The target was the glycine cleavage system H protein from Bacteroidota, a small lipoyl carrier protein.

Target sequence: MELPKDLHYFKEHTWVRIENKTATVGITAFAQKELGEIVYVDLPNVNHNFKQDEVFGSVEAIKTVSDLFMPLSGKIIETNEQLLKEPTLVNSNPFDNGWMVKIEIEDLRETENLLTAEQYAQLNN

Its binding site centred on strand residues Val39, Tyr40, Asp42, Glu60, Ala61, Thr64 and Val65, together with loop residues Ile62 and Lys63 and helical residues Glu81, Leu84 and Lys85.

The starting design was a 74-residue minibinder: SGEEAARRERNRLRREALEKLMALRAARYVEYREKLARYEREGRSEEEIAEMRRKIAKPIRSYARAKRLKEAAQ

This is the structural model for those sequences.
């Protein structure tokens, strides 16, 4: 399982792509593999605020449901509407088309609490 | 307007996806209920029956939540 090196990772299996003061968030290839086929992704409305490590949504798989944990404090500015039609994008393309939310980052200093690809891989071996 | 039309389409897609989820959870409920009835006929242990009852609760909760989300999608 290859982990994009240009991303940051969170202990609860979310990834983060940071661009200036915004970030894109999804779940890792490891997380989607453990969950199996995704059938629905429950995401918050735009303009809601969440703190680092707060549950912001959930993923419904065939057999189970899992919480989604926010990797950085921020305000939701966009959700991936393609997941309404094709939630399995989370399975097939977790790091790109399977993204879940975009946020306006509240505090860039929280990136200190994120993991590099190498650190995340070591945590989950 | 275009934005209003986009909002109505998003809500339509959301309702459609939630209907599919509700169907999956209803099917899982029926599966577990039938399995529970079989366990009772077979005289399975109280612990096995109790575990099966706990499993049945999951699709019930997921169905109820999906229904609320669908009703909220206007």
């Amino acid at each position: 399982m290859e982990l994009p090196k240009d991303l940051h990772y969170f202990k609860e299996h979310t990834w983060v792509r940071i661009e200036n003061k915004t970030a894109t968030v999804g779940i890792t290839a490891f997380a989607q593999k453990e969950l199996g086929e995704i059938v629905y992704v429950d995401l918050p409305n735009v303009n809601h605020n969440f703190k680092q490590d707060e549950v912001f949504g959930s993923v419904e798989a065939i057999k189970t449901v899992s919480d989604l944990f926010m990797p950085l404090s921020g305000k939701i500015i966009e959700t991936n509407e393609q997941l309404l039609k094709e939630p399995t994008l989370v399975n097939s393309n977790p790091f790109d088309n399977g993204w879940m939310v975009k946020i306006e980052i509240e505090d860039l200093r929280e990136t200190e609490n994120l993991l590099t690809a190498e650190q995340y891989a070591q945590l989950n071996n | 307007s275009g934005e209003e039309a986009a909002r109505r389409e998003r809500n339509r897609l959301r309702r459609e996806a939630l209907e599919k989820l509700m169907a999956l959870r209803a099917a899982r409920y029926v599966e577990y209920r039938e399995k529970l009835a079989r366990y009772e006929r077979e005289g399975r242990s109280e612990e096995e029956i109790a575990e099966m009852r706990r499993k049945i609760a999951k699709p019930i909760r997921s169905y109820a939540r999906a229904k609320r989300l669908k009703e909220a999608a206007q």

All structures and outcomes here were predicted computationally, and none was tested by experiment.

On the binder's first helix, Arg10 formed a salt bridge with target Glu81, and Leu13 lay against target Leu84 and Lys85. Binder Ala17, Leu18 and Leu21 gathered around target Tyr40, while binder Leu24 met target Val39. Target Glu60 formed salt bridges with binder Arg25 and, on the second helix, Arg65, and accepted a hydrogen bond from binder Ser62.

The first design carried p.Lys58Met in the binder's second helix, where the lysine had no lasting contact with the target. Relative to the start, the substitution seemed to strongly disfavor predicted complex formation. The variant could not be placed reliably on the target, so no contact explained the cost of exchanging this charge for a nonpolar side chain.

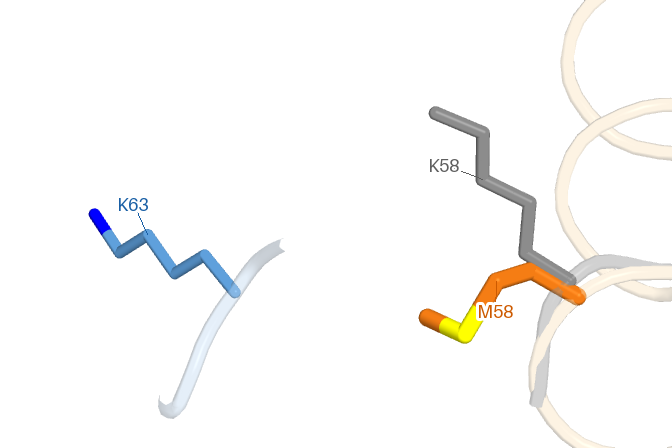
Binder p.Lys58Met, laid onto the earlier design's pose near target Lys63, with the old side chain gray, the new one orange and the target blue. The close-ups each come from a single predicted structure, whose polar contacts are dashed; the description keeps to bonds found in a majority of the models.

Again from the start, p.Ala17Val enlarged a first-helix alanine that rested on target Tyr40. It likely made the design a looser binder in the prediction. The binding geometry became uncertain. Valine branches close to the backbone, and may have crowded the tyrosine or suited the helix less well than alanine.

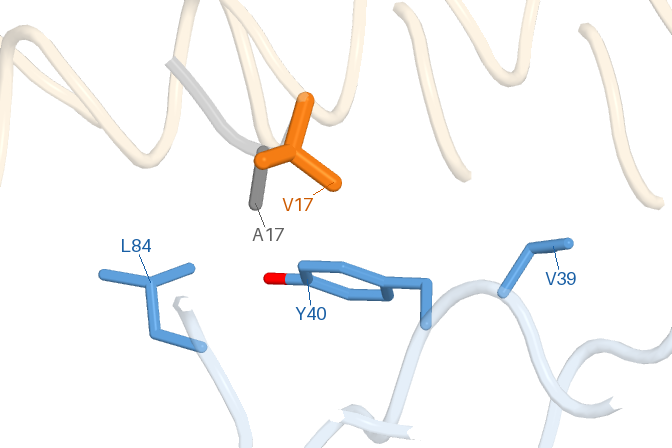
Binder p.Ala17Val with target Val39, Tyr40 and Leu84.

The substitution p.Arg14Lys replaced a first-helix arginine that only grazed target Tyr40 and Leu84. The modelled interface was plausibly more stable than that of the start, and this became the best design so far. Binder Lys14 settled against both target residues. Lysine keeps the positive charge without the broad guanidinium group, which may have let its hydrocarbon stem fit closer to the ring and the leucine.

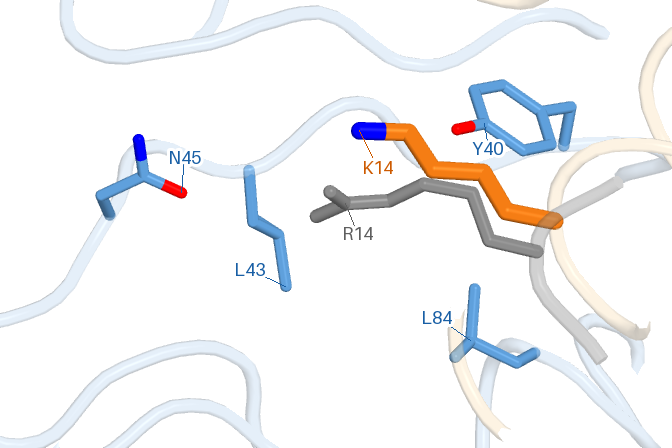
Binder p.Arg14Lys with target Tyr40, Leu43, Asn45 and Leu84.

With Lys14 carried forward, p.Lys58Met again replaced the second-helix lysine, which still had no steady partner. In this background the change was predicted to boost binding greatly, and it was kept. Met58 lay against target Lys63 and Val65, while binder Arg10 lost a contact with target Leu84. A flexible, uncharged side chain plausibly suited the valine and the stem of the target lysine. Yet the same substitution had fared badly alongside binder Arg14, a dependence on background that the contacts did not explain.

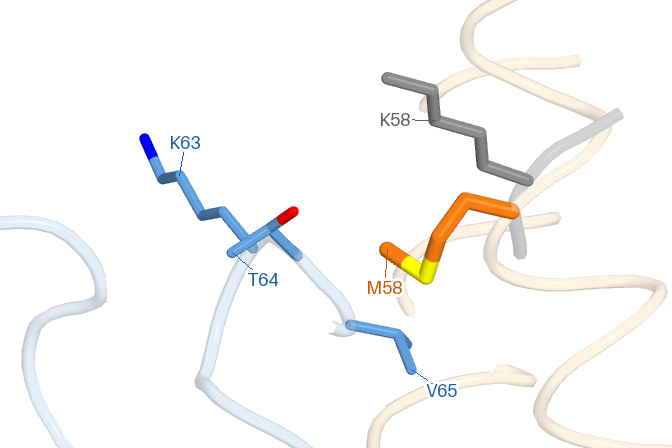
Binder p.Lys58Met with target Lys63, Thr64 and Val65.

On the design holding Lys14 and Met58, p.Leu69Tyr changed a second-helix leucine that brushed target Tyr40 and Asp42. Relative to the best design so far, it seemed to heavily disfavor the computed complex. No dependable bound arrangement emerged. The larger, rigid ring may have lacked room at this edge of the site.

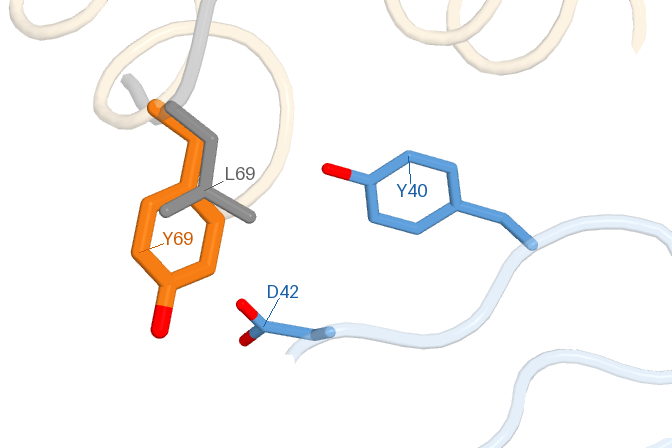
Binder p.Leu69Tyr, superimposed on the earlier design's pose, with target Tyr40 and Asp42.

The next design, p.Leu18Val, shortened a first-helix leucine in contact with target Tyr40. The prediction was for a much looser binder than the best design so far. Val18 still touched the tyrosine, and binder Leu69 now leaned on it too, so no lost contact accounted for the result. Valine's shorter reach and lower helix propensity were possible causes.

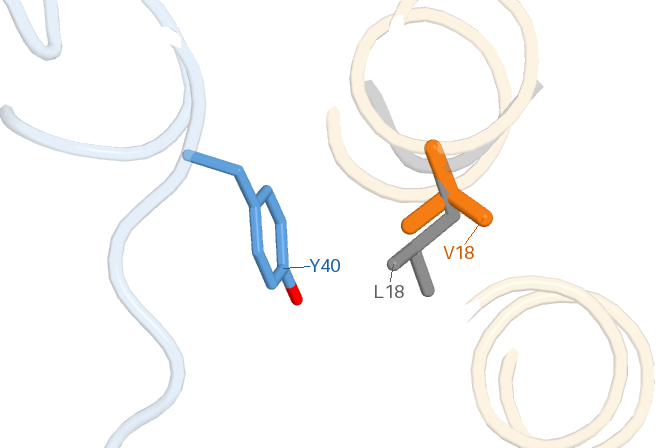
Binder p.Leu18Val with target Tyr40.

In p.Lys14Val, a short branched residue replaced the binder lysine lying across target Tyr40 and Leu84. The modelled interface was plausibly far less stable. Val14 kept the contact with Leu84 but no longer reached Tyr40, suggesting that length and flexibility mattered more here than hydrophobicity alone.

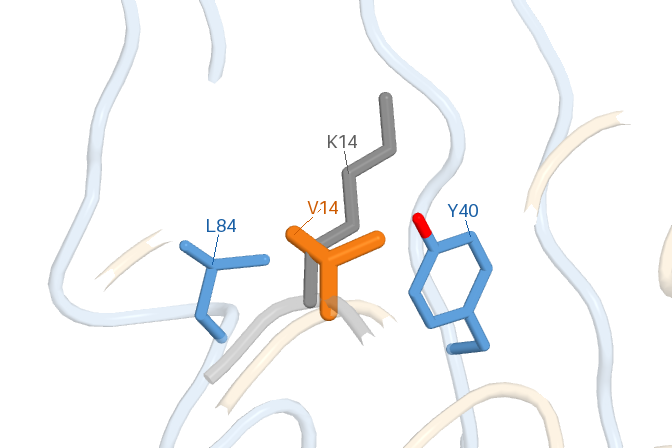
Binder p.Lys14Val with target Tyr40 and Leu84.

The substitution p.Ser62Met removed the second-helix hydroxyl that hydrogen-bonded to target Glu60. Swapped into the best design so far, it was predicted to impair binding. Met62 rested on target Thr64 and Val65, but binder Met58 lost its hold on target Lys63 and Val65, and binder Arg65 lost its salt bridge to target Asp42. The methionines, about a helical turn apart, probably competed for the same surface, adding to the cost of the missing hydrogen bond.

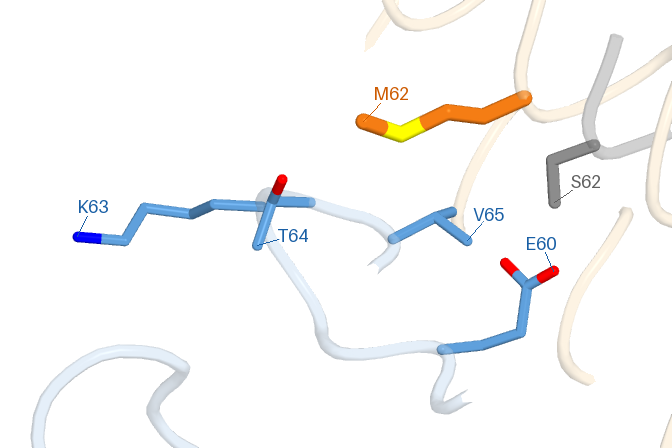
Binder p.Ser62Met with target Glu60, Lys63, Thr64 and Val65.

With p.Met58Leu, the binder methionine touching target Lys63 and Val65 became a branched residue of similar size. This seemed to leave predicted complex formation about the same, and Met58 was retained. Leu58 contacted target Thr64 and Val65. Either nonpolar side chain could apparently cover the valine, whichever neighbor it also touched.

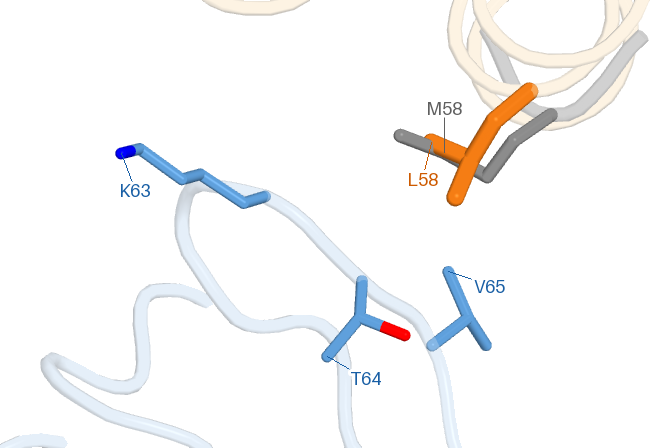
Binder p.Met58Leu with target Lys63, Thr64 and Val65.

At the same position, p.Met58Tyr put an aromatic ring in place of the methionine against target Lys63 and Val65. It likely made the design a far looser binder, as modelled. Tyr58 nevertheless touched target Lys63, Thr64 and Val65, and hydrogen-bonded to Glu60 and the Thr64 backbone. These added contacts did not explain the decline. The ring may have strained the fit, or its hydroxyl may have intruded on the polar network around Glu60.

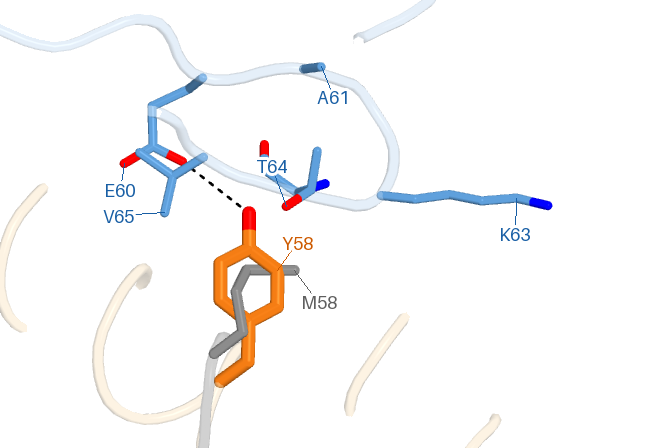
Binder p.Met58Tyr with target Glu60, Ala61, Lys63, Thr64 and Val65.

Back on the first helix, p.Lys14Trp exchanged the lysine contacting target Tyr40 and Leu84 for an indole side chain. The computed interface was plausibly much less stable, and the binder had no well-defined placement. Tryptophan may have been too bulky. Taken with arginine and valine, it suggested that this position favored a side chain both long and slender.

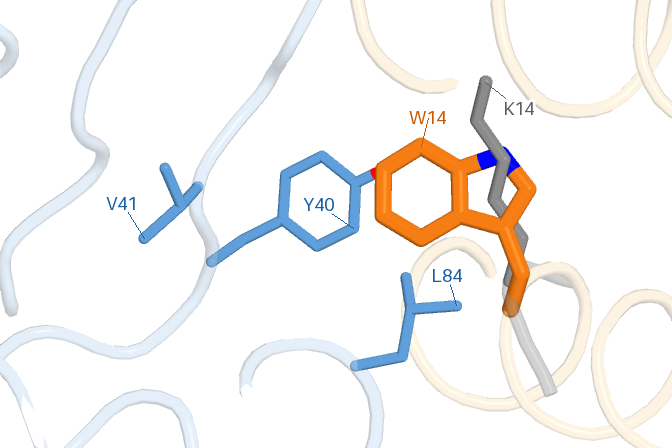
Binder p.Lys14Trp, overlaid on the earlier design's pose, with target Tyr40, Val41 and Leu84.

The substitution p.Arg28Asn replaced a first-helix arginine that skimmed target Ile62 and Lys63. The change boosted predicted binding, giving a new best design so far. Asn28 itself remained at the margin of the same residues. Elsewhere, binder Leu24 gained contact with target Ile62, binder Arg25 hydrogen-bonded to the target Thr64 backbone, and binder Glu31 formed a salt bridge with target Lys63, while binder Leu13 left target Leu84. Removing a large positive side chain near Lys63 may have let the helix settle against the loop.

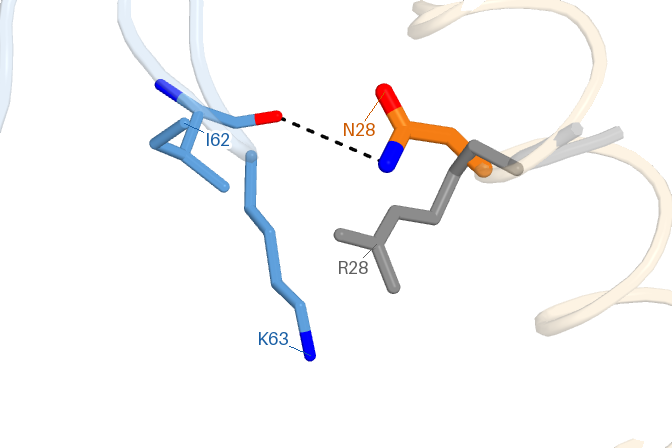
Binder p.Arg28Asn with target Ile62 and Lys63.

On the design now carrying Lys14, Asn28 and Met58, p.Leu24Phe changed the first-helix leucine seated on target Val39 and Ile62. It seemed to disfavor formation of the predicted complex. Phe24 kept the same partners, so the contacts offered no clear reason. A flat ring may have matched these branched side chains less well than leucine did.

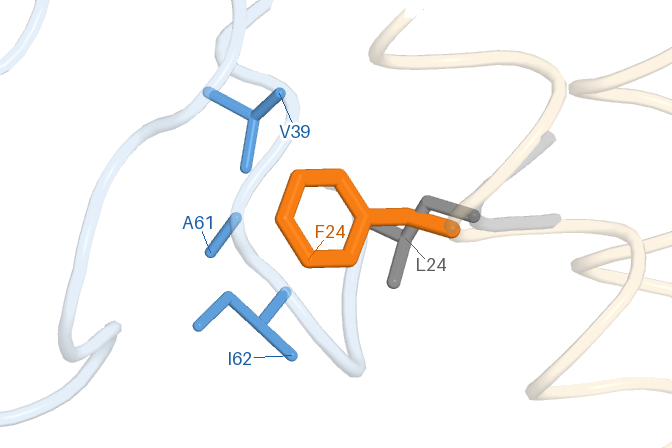
Binder p.Leu24Phe with target Val39, Ala61 and Ile62.

In p.Leu13Ser, a small polar residue replaced the first-helix leucine resting on target Lys85. The binder was expected to be neither tighter nor looser, and Leu13 stayed. Ser13 still touched Lys85, which gained a salt bridge with binder Glu9. That pairing may have offset the smaller nonpolar surface, or the leucine may have contributed little.

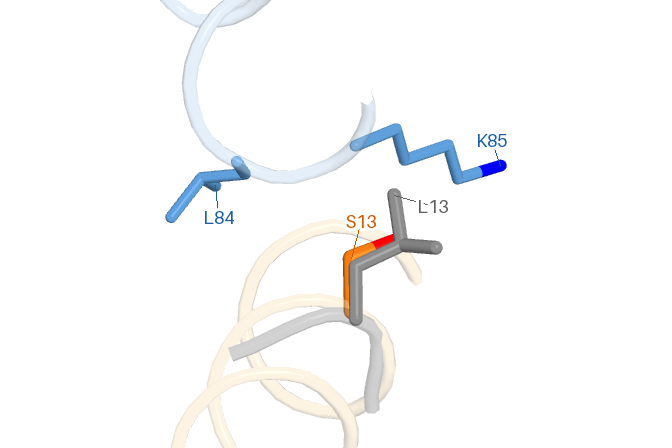
Binder p.Leu13Ser with target Leu84 and Lys85.

The design with p.Met52Val altered a second-helix methionine that made no persistent target contact. The modelled interface was plausibly as stable as before, and the substitution was not carried forward. Val52 also stayed clear of the target, which probably explained why valine was tolerated here.

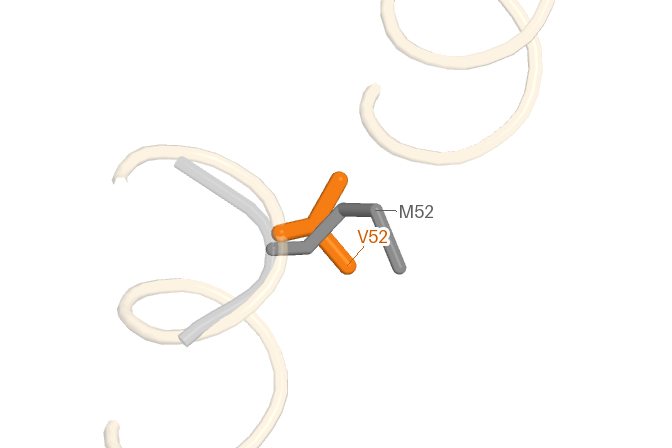
Binder p.Met52Val, with no target residue near enough to be drawn.

The substitution p.Leu21Gln placed an amide where a first-helix leucine lay against target Tyr40 and Glu60. Swapped into the best design so far, it was predicted to impair binding severely. The variant found no convincing position on the target. A polar group in this central spot would probably have had to shed water without gaining adequate hydrogen bonds.

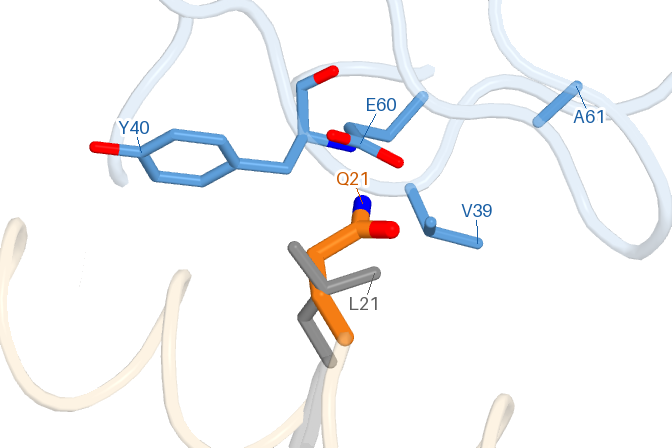
Binder p.Leu21Gln, laid onto the earlier design's pose, with target Val39, Tyr40, Glu60 and Ala61.

The best design overall was p.Arg14Lys/p.Arg28Asn/p.Lys58Met. It ranked far above the start in predicted binding, and its interface was modelled with confidence.

Final sequence: SGEEAARRERNRLKREALEKLMALRAANYVEYREKLARYEREGRSEEEIAEMRRKIAMPIRSYARAKRLKEAAQ

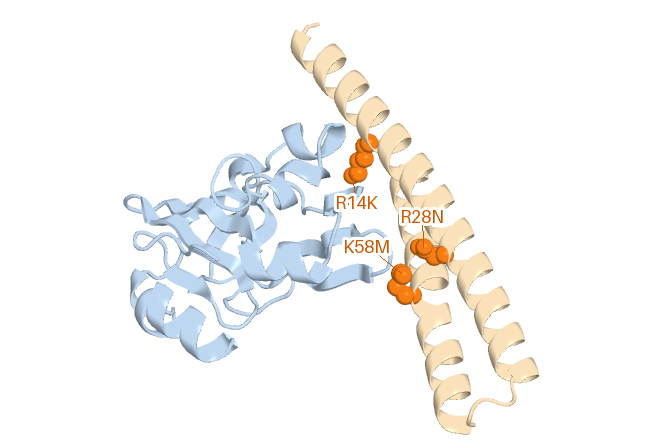
The whole final complex, with the target pale blue, the binder pale orange and the side chains of p.Arg14Lys/p.Arg28Asn/p.Lys58Met as orange spheres.

The predictions favored a binder with closely fitted nonpolar side chains around target Tyr40: a small alanine at binder position 17 and leucines at 18 and 21. Leucine was also preferred to phenylalanine at 24, over target Val39 and Ile62. At binder position 14, slender lysine did best among the residues tried, although in the final complex it rested only on target Leu84. With that lysine present, methionine or leucine at binder position 58 suited the surface around target Val65.

The favored polar arrangement kept binder Arg25 and Ser62 on target Glu60, with Arg25 also bonding to the backbone of target Ala61, Ile62 and Thr64. Binder Arg10, Glu31 and Arg65 paired with target Glu81, Lys63 and Asp42, respectively, though neither they nor Arg25 were varied. At binder position 28, beside the target loop, small neutral asparagine was preferred to arginine, while positions 13 and 52 tolerated the changes tried. The predictions argued against valine at binder positions 14, 17 and 18, a polar amide at 21, methionine at 62, and aromatic rings at 14, 24, 58 and 69, even where a larger side chain added contacts.